# An antibody Fv against a Faecalicoccus acetyltransferase

The binder covers a surface made mostly of loops, with neighboring strands and the edge of a helix, on a GNAT family acetyltransferase from Faecalicoccus. Aromatic and aliphatic side chains lie there among charged ones. All structures and binding outcomes here are computational predictions, and none comes from an assay.

Target: MLKQKNVKIRKIQPQDDLVLAKIIRNSLKSVHLDQPGTAYFDENLDHLSQYYQKENRWYWVLEANQKVMGGIGLERFVYFPNCLEIQKCYLCPEARNKGWGYRLLEMVEQEAVQKGYEMLYLETHSILKPAIALYRKRGFQEIERPACIVHSKMDRFFIKRLEAQPCN

Starting Fv: VH: EVQLVESGGSVVQPGRALRLSCAASGITLSDYPMYWVRQAPGKGLEWLGVIFEKNDKTYYADSVKGRFTISRDNSKNTLYLQMNSLRIEDTAVYYCAKDYDEDGKNRQAMEVWGQGTTVTVSS VL: QSVLTQPRSVSGSPGQSVTISCTGTSSDVLRFNFVSWYQQHPGKAPKFMIYDVRKRASGVPDRFSGSKSGNTASLIISGLQAEDEADYYCSSWTPTRPIVFGGGTQLTVL

Folding the sequences together gives this model.
Amino acid sequence: MLKQKNVKIRKIQPQDDLVLAKIIRNSLKSVHLDQPGTAYFDENLDHLSQYYQKENRWYWVLEANQKVMGGIGLERFVYFPNCLEIQKCYLCPEARNKGWGYRLLEMVEQEAVQKGYEMLYLETHSILKPAIALYRKRGFQEIERPACIVHSKMDRFFIKRLEAQPCN
Amino acid sequence: EVQLVESGGSVVQPGRALRLSCAASGITLSDYPMYWVRQAPGKGLEWLGVIFEKNDKTYYADSVKGRFTISRDNSKNTLYLQMNSLRIEDTAVYYCAKDYDEDGKNRQAMEVWGQGTTVTVSS
Amino acid sequence: QSVLTQPRSVSGSPGQSVTISCTGTSSDVLRFNFVSWYQQHPGKAPKFMIYDVRKRASGVPDRFSGSKSGNTASLIISGLQAEDEADYYCSSWTPTRPIVFGGGTQLTVL
């Protein structure tokens, strides 16, 4: 798992858009979250590379043996101070339960610290129990629904405080 | 230089409405969270609400939720506080404030304040 | 009542140091490092002094400093001067609360 050859995490490219959209839609459909108010009907889902090229947005792709297996995104979360939101964190079935979700989270936490952010936010759904267990294992803490989050079908909300950037 | 100037404070009777304005110069209001804060005579500061950058979403303190509305007119670079169903306890100096943004990261700290406008609610 | 408790007043002599405390009524209120301090002279708007617990706003003298330990934030003013006589407010943010202010502390310079 930790020593699999030909595994890399890289920034999204336009050629990744269709496979990522398929991974995300299939993941949501498999748990009956193919509903309005979820990423399934996100108008940007087929064009993630275009969405994440804008300022304060980043998306990384997990690639194994030159095959796109999923990804994770970050975007500035304006509702909380000094905070990035984790977005669209999905893996195809054959990539799950191999520690890659944990490694993707670790990478975006490091990216957030390097960018000078002090907090991460995410929302998820109670039916996504493996994801919730993963967030807790990474030290995310559950909070109540923020008042500004009224349109999402997601019902579980998490934050993580990040260590301060070393003085230098 | 960033300046915020409140206006529209007056003496009004309970149950009436009043709209306060906050004119901004030196910044584009929609780039920052903007706040309203009040201070009753002889009392401390009370946070009332926020309008967030770019998306115009708002959030209010329980004491004013449902009665007060924050809005912004980007063409006039002006923030508003619409106060409905005014009560005697709404008597205060009302301040608008701009969030502190450091390197594109808001701090939810009030960097720039106006000088305030006084609202008196009395019968 | 405010969920941030400050002493009503503190006093000090010119040249001495004073500390103004800001204590959360529950363990969650000061859990995060989004703590700010504001100075207010009579008849004037509040002035932005400290953010993120210990960082000074632009133009604030280095005799003003901030700290936080456990559920208490502190504003420390060293080398006290007559112009420091004012009201001081702490504020905090948490994910489940809007920004809240402490009740304020009146500093008298004797």

H: and L: mark the binder's heavy and light chains, and unprefixed residues belong to the target. Numbering is sequential along each chain. Each trial builds on the best design so far, initially the starting Fv, and is compared with it.

Trial 1. The swaps are H:F52I/H:K57V/H:G104E/H:N106M, and the predicted hold on the target is much looser. Position H:52 shifts from Y79 to V78, while H:V57 still lies against Y79. H:E104 loses glycine's backbone hydrogen bond to R76 and brings a negative charge near E55. H:M106 keeps the backbone pairing with N82 but trades a hydrogen bond to the V78 backbone for packing on F80 and P81. Repulsion and lost hydrogen bonds are plausible costs, though no swap can be singled out.

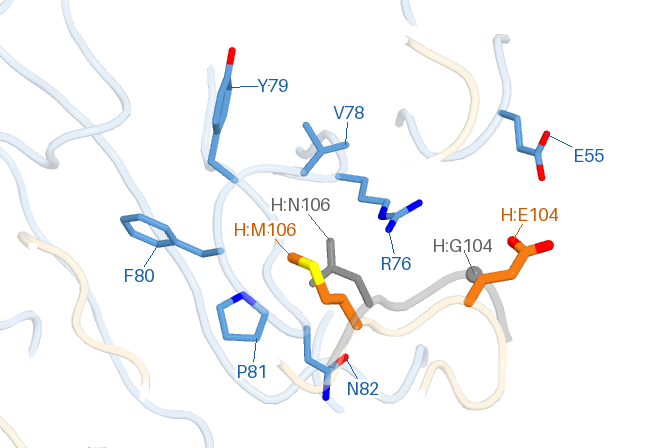
H:N106M and H:G104E near E55, R76, V78 and N82, with old side chains gray, new ones orange and target residues blue. Here and below, any dashes link polar atoms that lie close in one sampled model; the text follows the consensus of the predictions, so the two can differ.

Trial 2. As I read the prediction, H:R107Q is a non-event for binding. Glutamine keeps this CDR-H3 position against N82 but gives up the salt bridge to E118. L:K55 pairs with E118 instead, which may compensate.

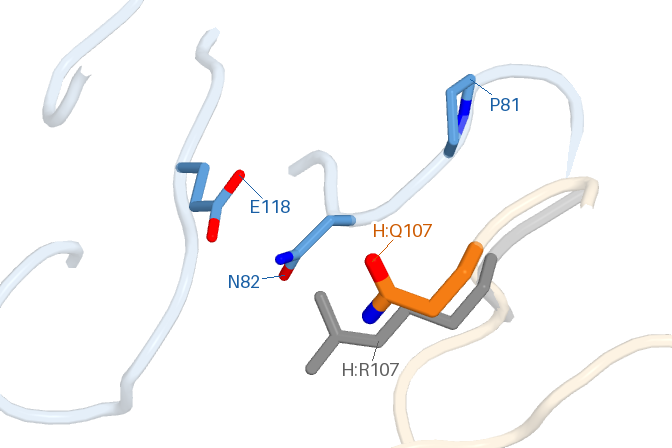
H:R107Q with P81, N82 and E118.

Trial 3. For H:K105L, the computed outcome is negative for binding. The CDR-H3 lysine lies along N82, G116 and Y117 and donates a hydrogen bond to the backbone of K115, at the end of a helix. Leucine keeps only the packing on N82 and Y117. The site probably needs lysine's reach and polar tip, which a branched hydrocarbon cannot supply.

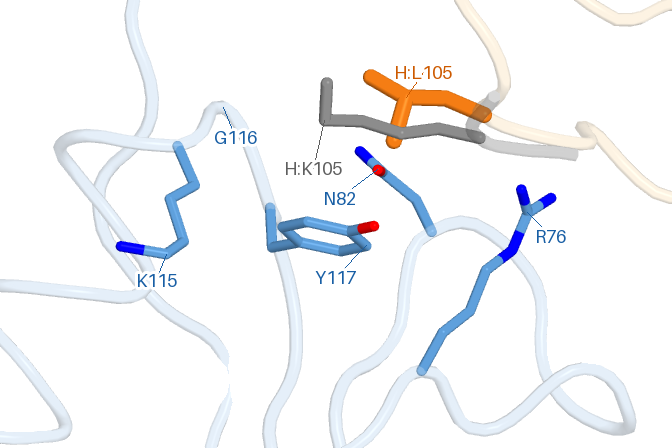
H:K105L with N82, K115, G116 and Y117.

Trial 4. With L:F32R, the modelled grip loosens. The CDR-L1 phenylalanine rests on M119, I159 and R161, whereas arginine touches only I159, and neighboring L:R31 loses its hydrogen bond to Q141. A positive charge likely suits this partly greasy patch poorly, especially beside R161.

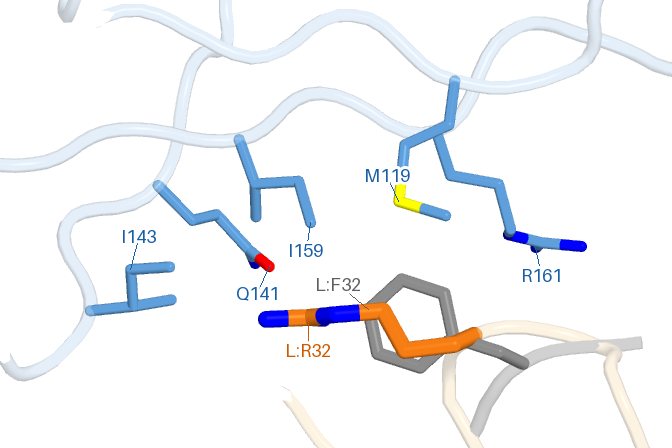
L:F32R with M119, Q141, I159 and R161.

Trial 5. H:F52Y makes little difference to predicted binding. Either ring at this CDR-H2 position packs against Y79, and the added hydroxyl finds no target partner.

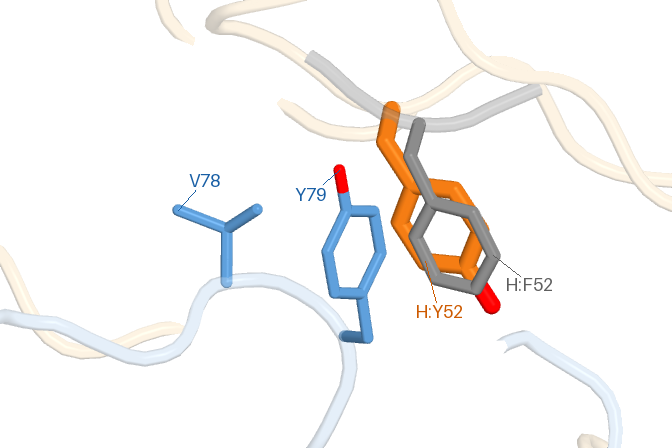
H:F52Y with V78 and Y79.

Trial 6. Computed binding is flat for H:F52H. Histidine also rests on Y79, suggesting that a smaller, more polar ring can do the job. Elsewhere, the salt bridge from H:D101 to R76 disappears and L:K68 approaches the like-charged R161, without an evident net cost.

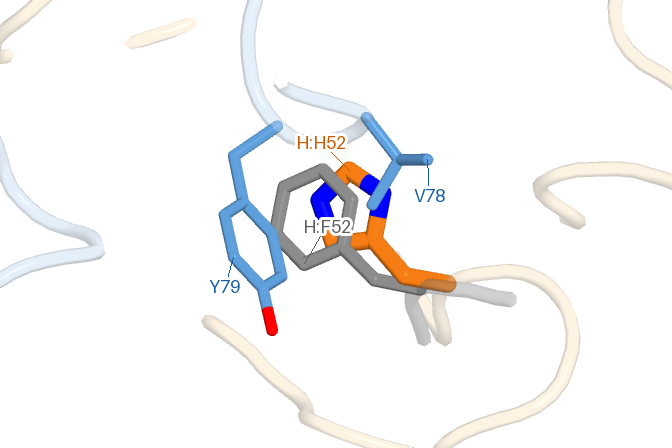
H:F52H with V78 and Y79.

Trial 7. The swaps H:E53D/H:Q108N/L:L30G/L:F32Y leave the predicted hold neither tighter nor looser. H:D53 keeps the salt bridge to R76 but leaves V78. The shorter H:N108 stays on P81 and loses its hydrogen bond to the Y79 backbone. L:Y32 retains only I159 from the phenylalanine's patch, and position L:30 has no lasting contact either way. H:N106 gains a hydrogen bond to R76 as H:D101 lets go. Gains and losses could be cancelling here.

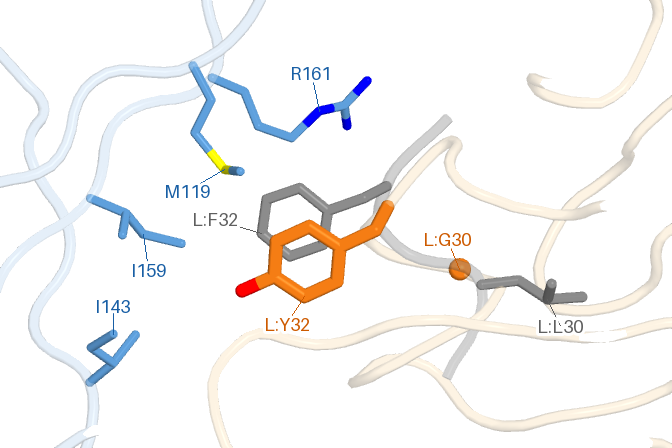
L:F32Y and L:L30G with M119, I159 and R161.

Trial 8. I read H:F52M/H:K57L/H:Q108M/L:F32E as a large loss for predicted binding. H:M52 leaves Y79 and only grazes V78, although H:L57 stays on Y79. H:M108 keeps P81 but cannot replace glutamine's hydrogen bond to the Y79 backbone. L:E32 merely brushes M119 and R161, forming no salt bridge. Removing both aromatic rings may contribute, but the swaps are not tested separately.

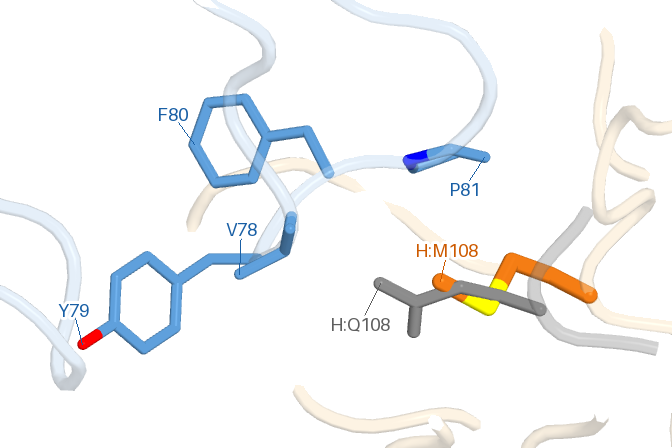
H:Q108M with V78, Y79, F80 and P81.

Trial 9. For H:D101Y, the computed outcome is level. A hydrogen bond to R76 replaces the CDR-H3 aspartate's salt bridge, and H:N106 gains a bond to the F80 backbone. The charge at H:101 seems dispensable, perhaps because H:E53 also pairs with R76.

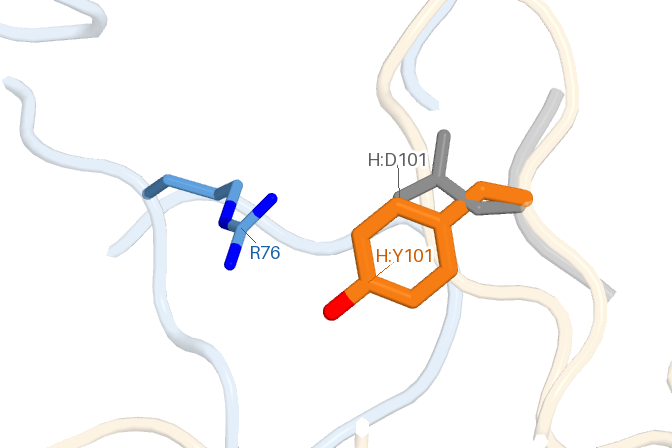
H:D101Y with R76.

Trial 10. H:E53D on its own tightens the predicted hold, and this becomes the best design so far. The shorter CDR-H2 acid keeps its salt bridge to R76 and gives up packing on V78, while H:D101 and H:G104 lose their bonds to R76. Aspartate has less flexibility to surrender on binding, which might help, but the contacts themselves do not explain the gain.

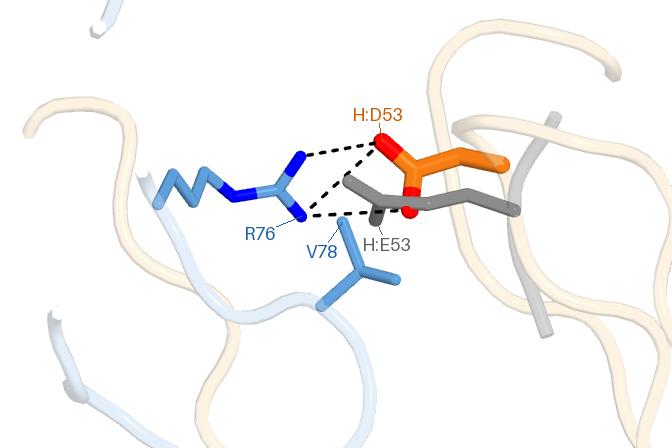
H:E53D with R76 and V78.

Trial 11. L:L30G, added to the design carrying H:D53, looks neutral for predicted binding. Neither residue at this CDR-L1 position stays in touch with the target. Nearby L:F32 slips off R161 at no apparent cost.

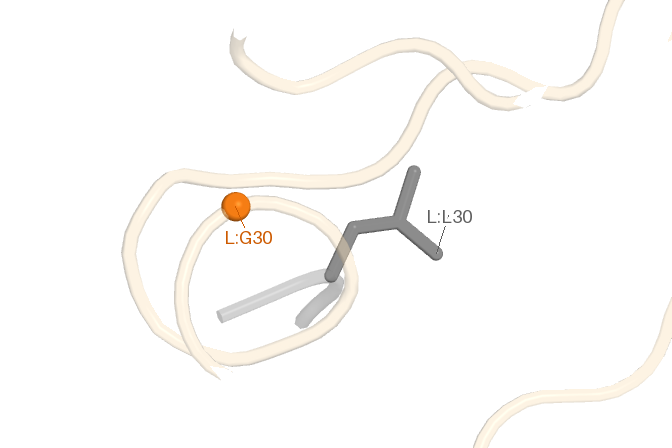
L:L30G, with the old binder laid onto the new pose and no target residue close enough to draw.

Trial 12. Computed binding is essentially unchanged by H:K57R. Arginine keeps the packing on Y79 and adds hydrogen bonds to Y79 and the C148 backbone, while H:F52 loses contact with V78. Extra hydrogen bonds need not pay, since polar groups must shed water to form them.

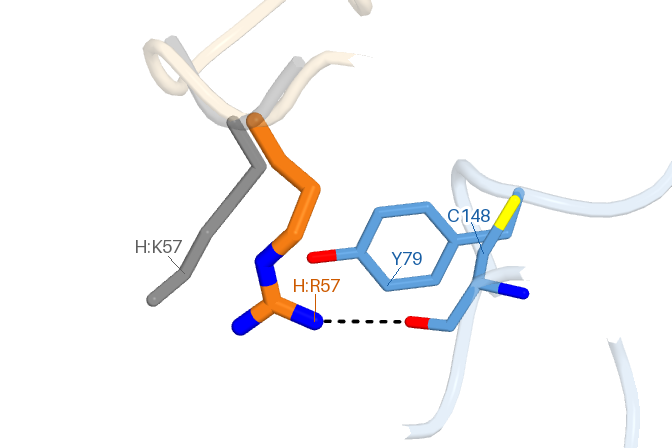
H:K57R with Y79 and C148.

Trial 13. With H:Y59E/H:K105L/H:N106W/L:V53I, the predicted hold is far looser. The complex has no reliable modelled arrangement, so the new contacts are unknown. Beforehand, H:Y59 packs on A147 and C148, H:K105 bonds to the K115 backbone, H:N106 pairs backbones with N82, and L:V53 has no steady partner. H:K105L is already unfavorable alone, and a bulky tryptophan beside it could disturb the loop further.

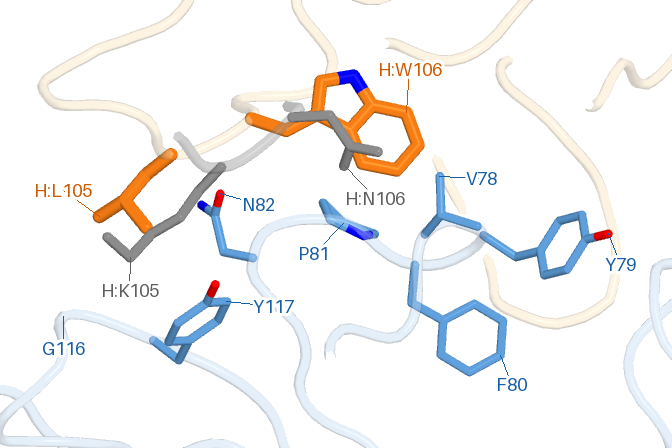
H:N106W and H:K105L with V78, F80, N82, G116 and Y117.

Trial 14. I read H:K54P/L:L30G/L:N33D/L:P98V as a gain for predicted binding, and all four swaps are kept. L:N33 only grazes R161, whereas L:D33 forms a salt bridge with it. H:P54 removes a positive charge that brushed R76, and positions L:30 and L:98 have no steady target contact before or after. H:Q108 and L:R31 gain hydrogen bonds to the backbones of V78 and E142, respectively, while L:F32 leaves M119 and R161. Better charge matching is a reasonable explanation, but the credit belongs to the set.

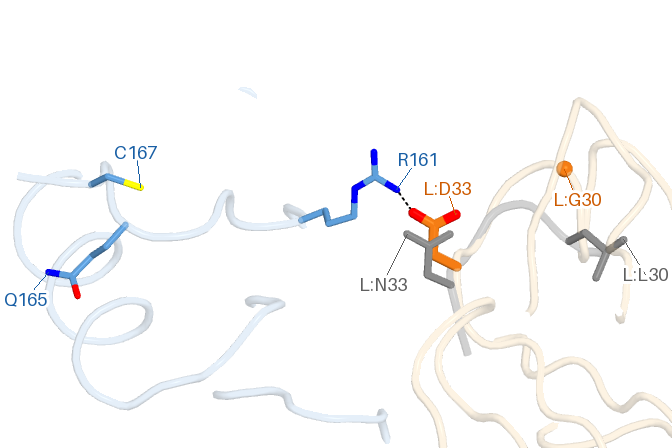
L:N33D and L:L30G with R161, Q165 and C167.

The best design overall carries H:E53D/H:K54P/L:L30G/L:N33D/L:P98V. Its interface is confidently modelled, and it is predicted to bind much better than the start.

Final Fv: VH: EVQLVESGGSVVQPGRALRLSCAASGITLSDYPMYWVRQAPGKGLEWLGVIFDPNDKTYYADSVKGRFTISRDNSKNTLYLQMNSLRIEDTAVYYCAKDYDEDGKNRQAMEVWGQGTTVTVSS VL: QSVLTQPRSVSGSPGQSVTISCTGTSSDVGRFDFVSWYQQHPGKAPKFMIYDVRKRASGVPDRFSGSKSGNTASLIISGLQAEDEADYYCSSWTPTRVIVFGGGTQLTVL

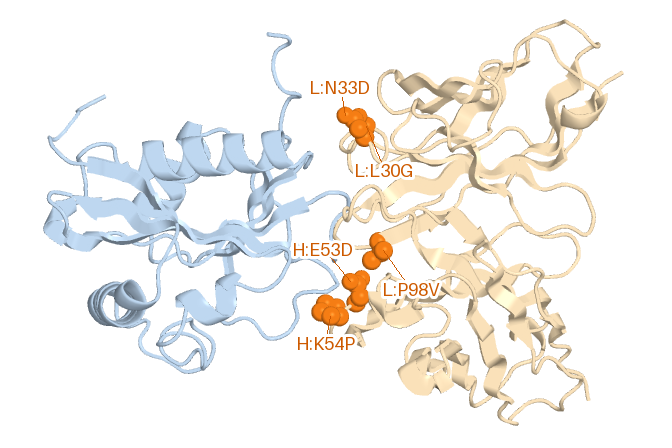
The final complex, with the target pale blue, the binder pale orange and side chains that differ from the start as orange spheres.

The predictions favor a binder that covers the V78 to N82 loop with both rings and hydrogen-bonding groups. H:F52 lies on Y79, where tyrosine or histidine also serves, and H:57 accepts lysine or arginine. L:W93, L:F34 and L:P95 cover F80, P81 and M119 between them, and H:Y59 covers A147 and C148, though none of these is tested alone. H:N106 and H:Q108 supply amides for the loop's exposed backbone.

Around that core, the predictions favor a long, polar-tipped lysine at H:105 reaching K115, and short acids facing the target's arginines: H:D53 at R76 and, less certainly, L:D33 at R161. The charges at H:101 and H:107 appear replaceable. Avoid leucine at H:105 and arginine at L:32. Be wary too of an acid at H:104, near E55, and of nonaromatic residues at H:52 or hydrophobic ones at H:106 and H:108, although those warnings rest only on combined swaps.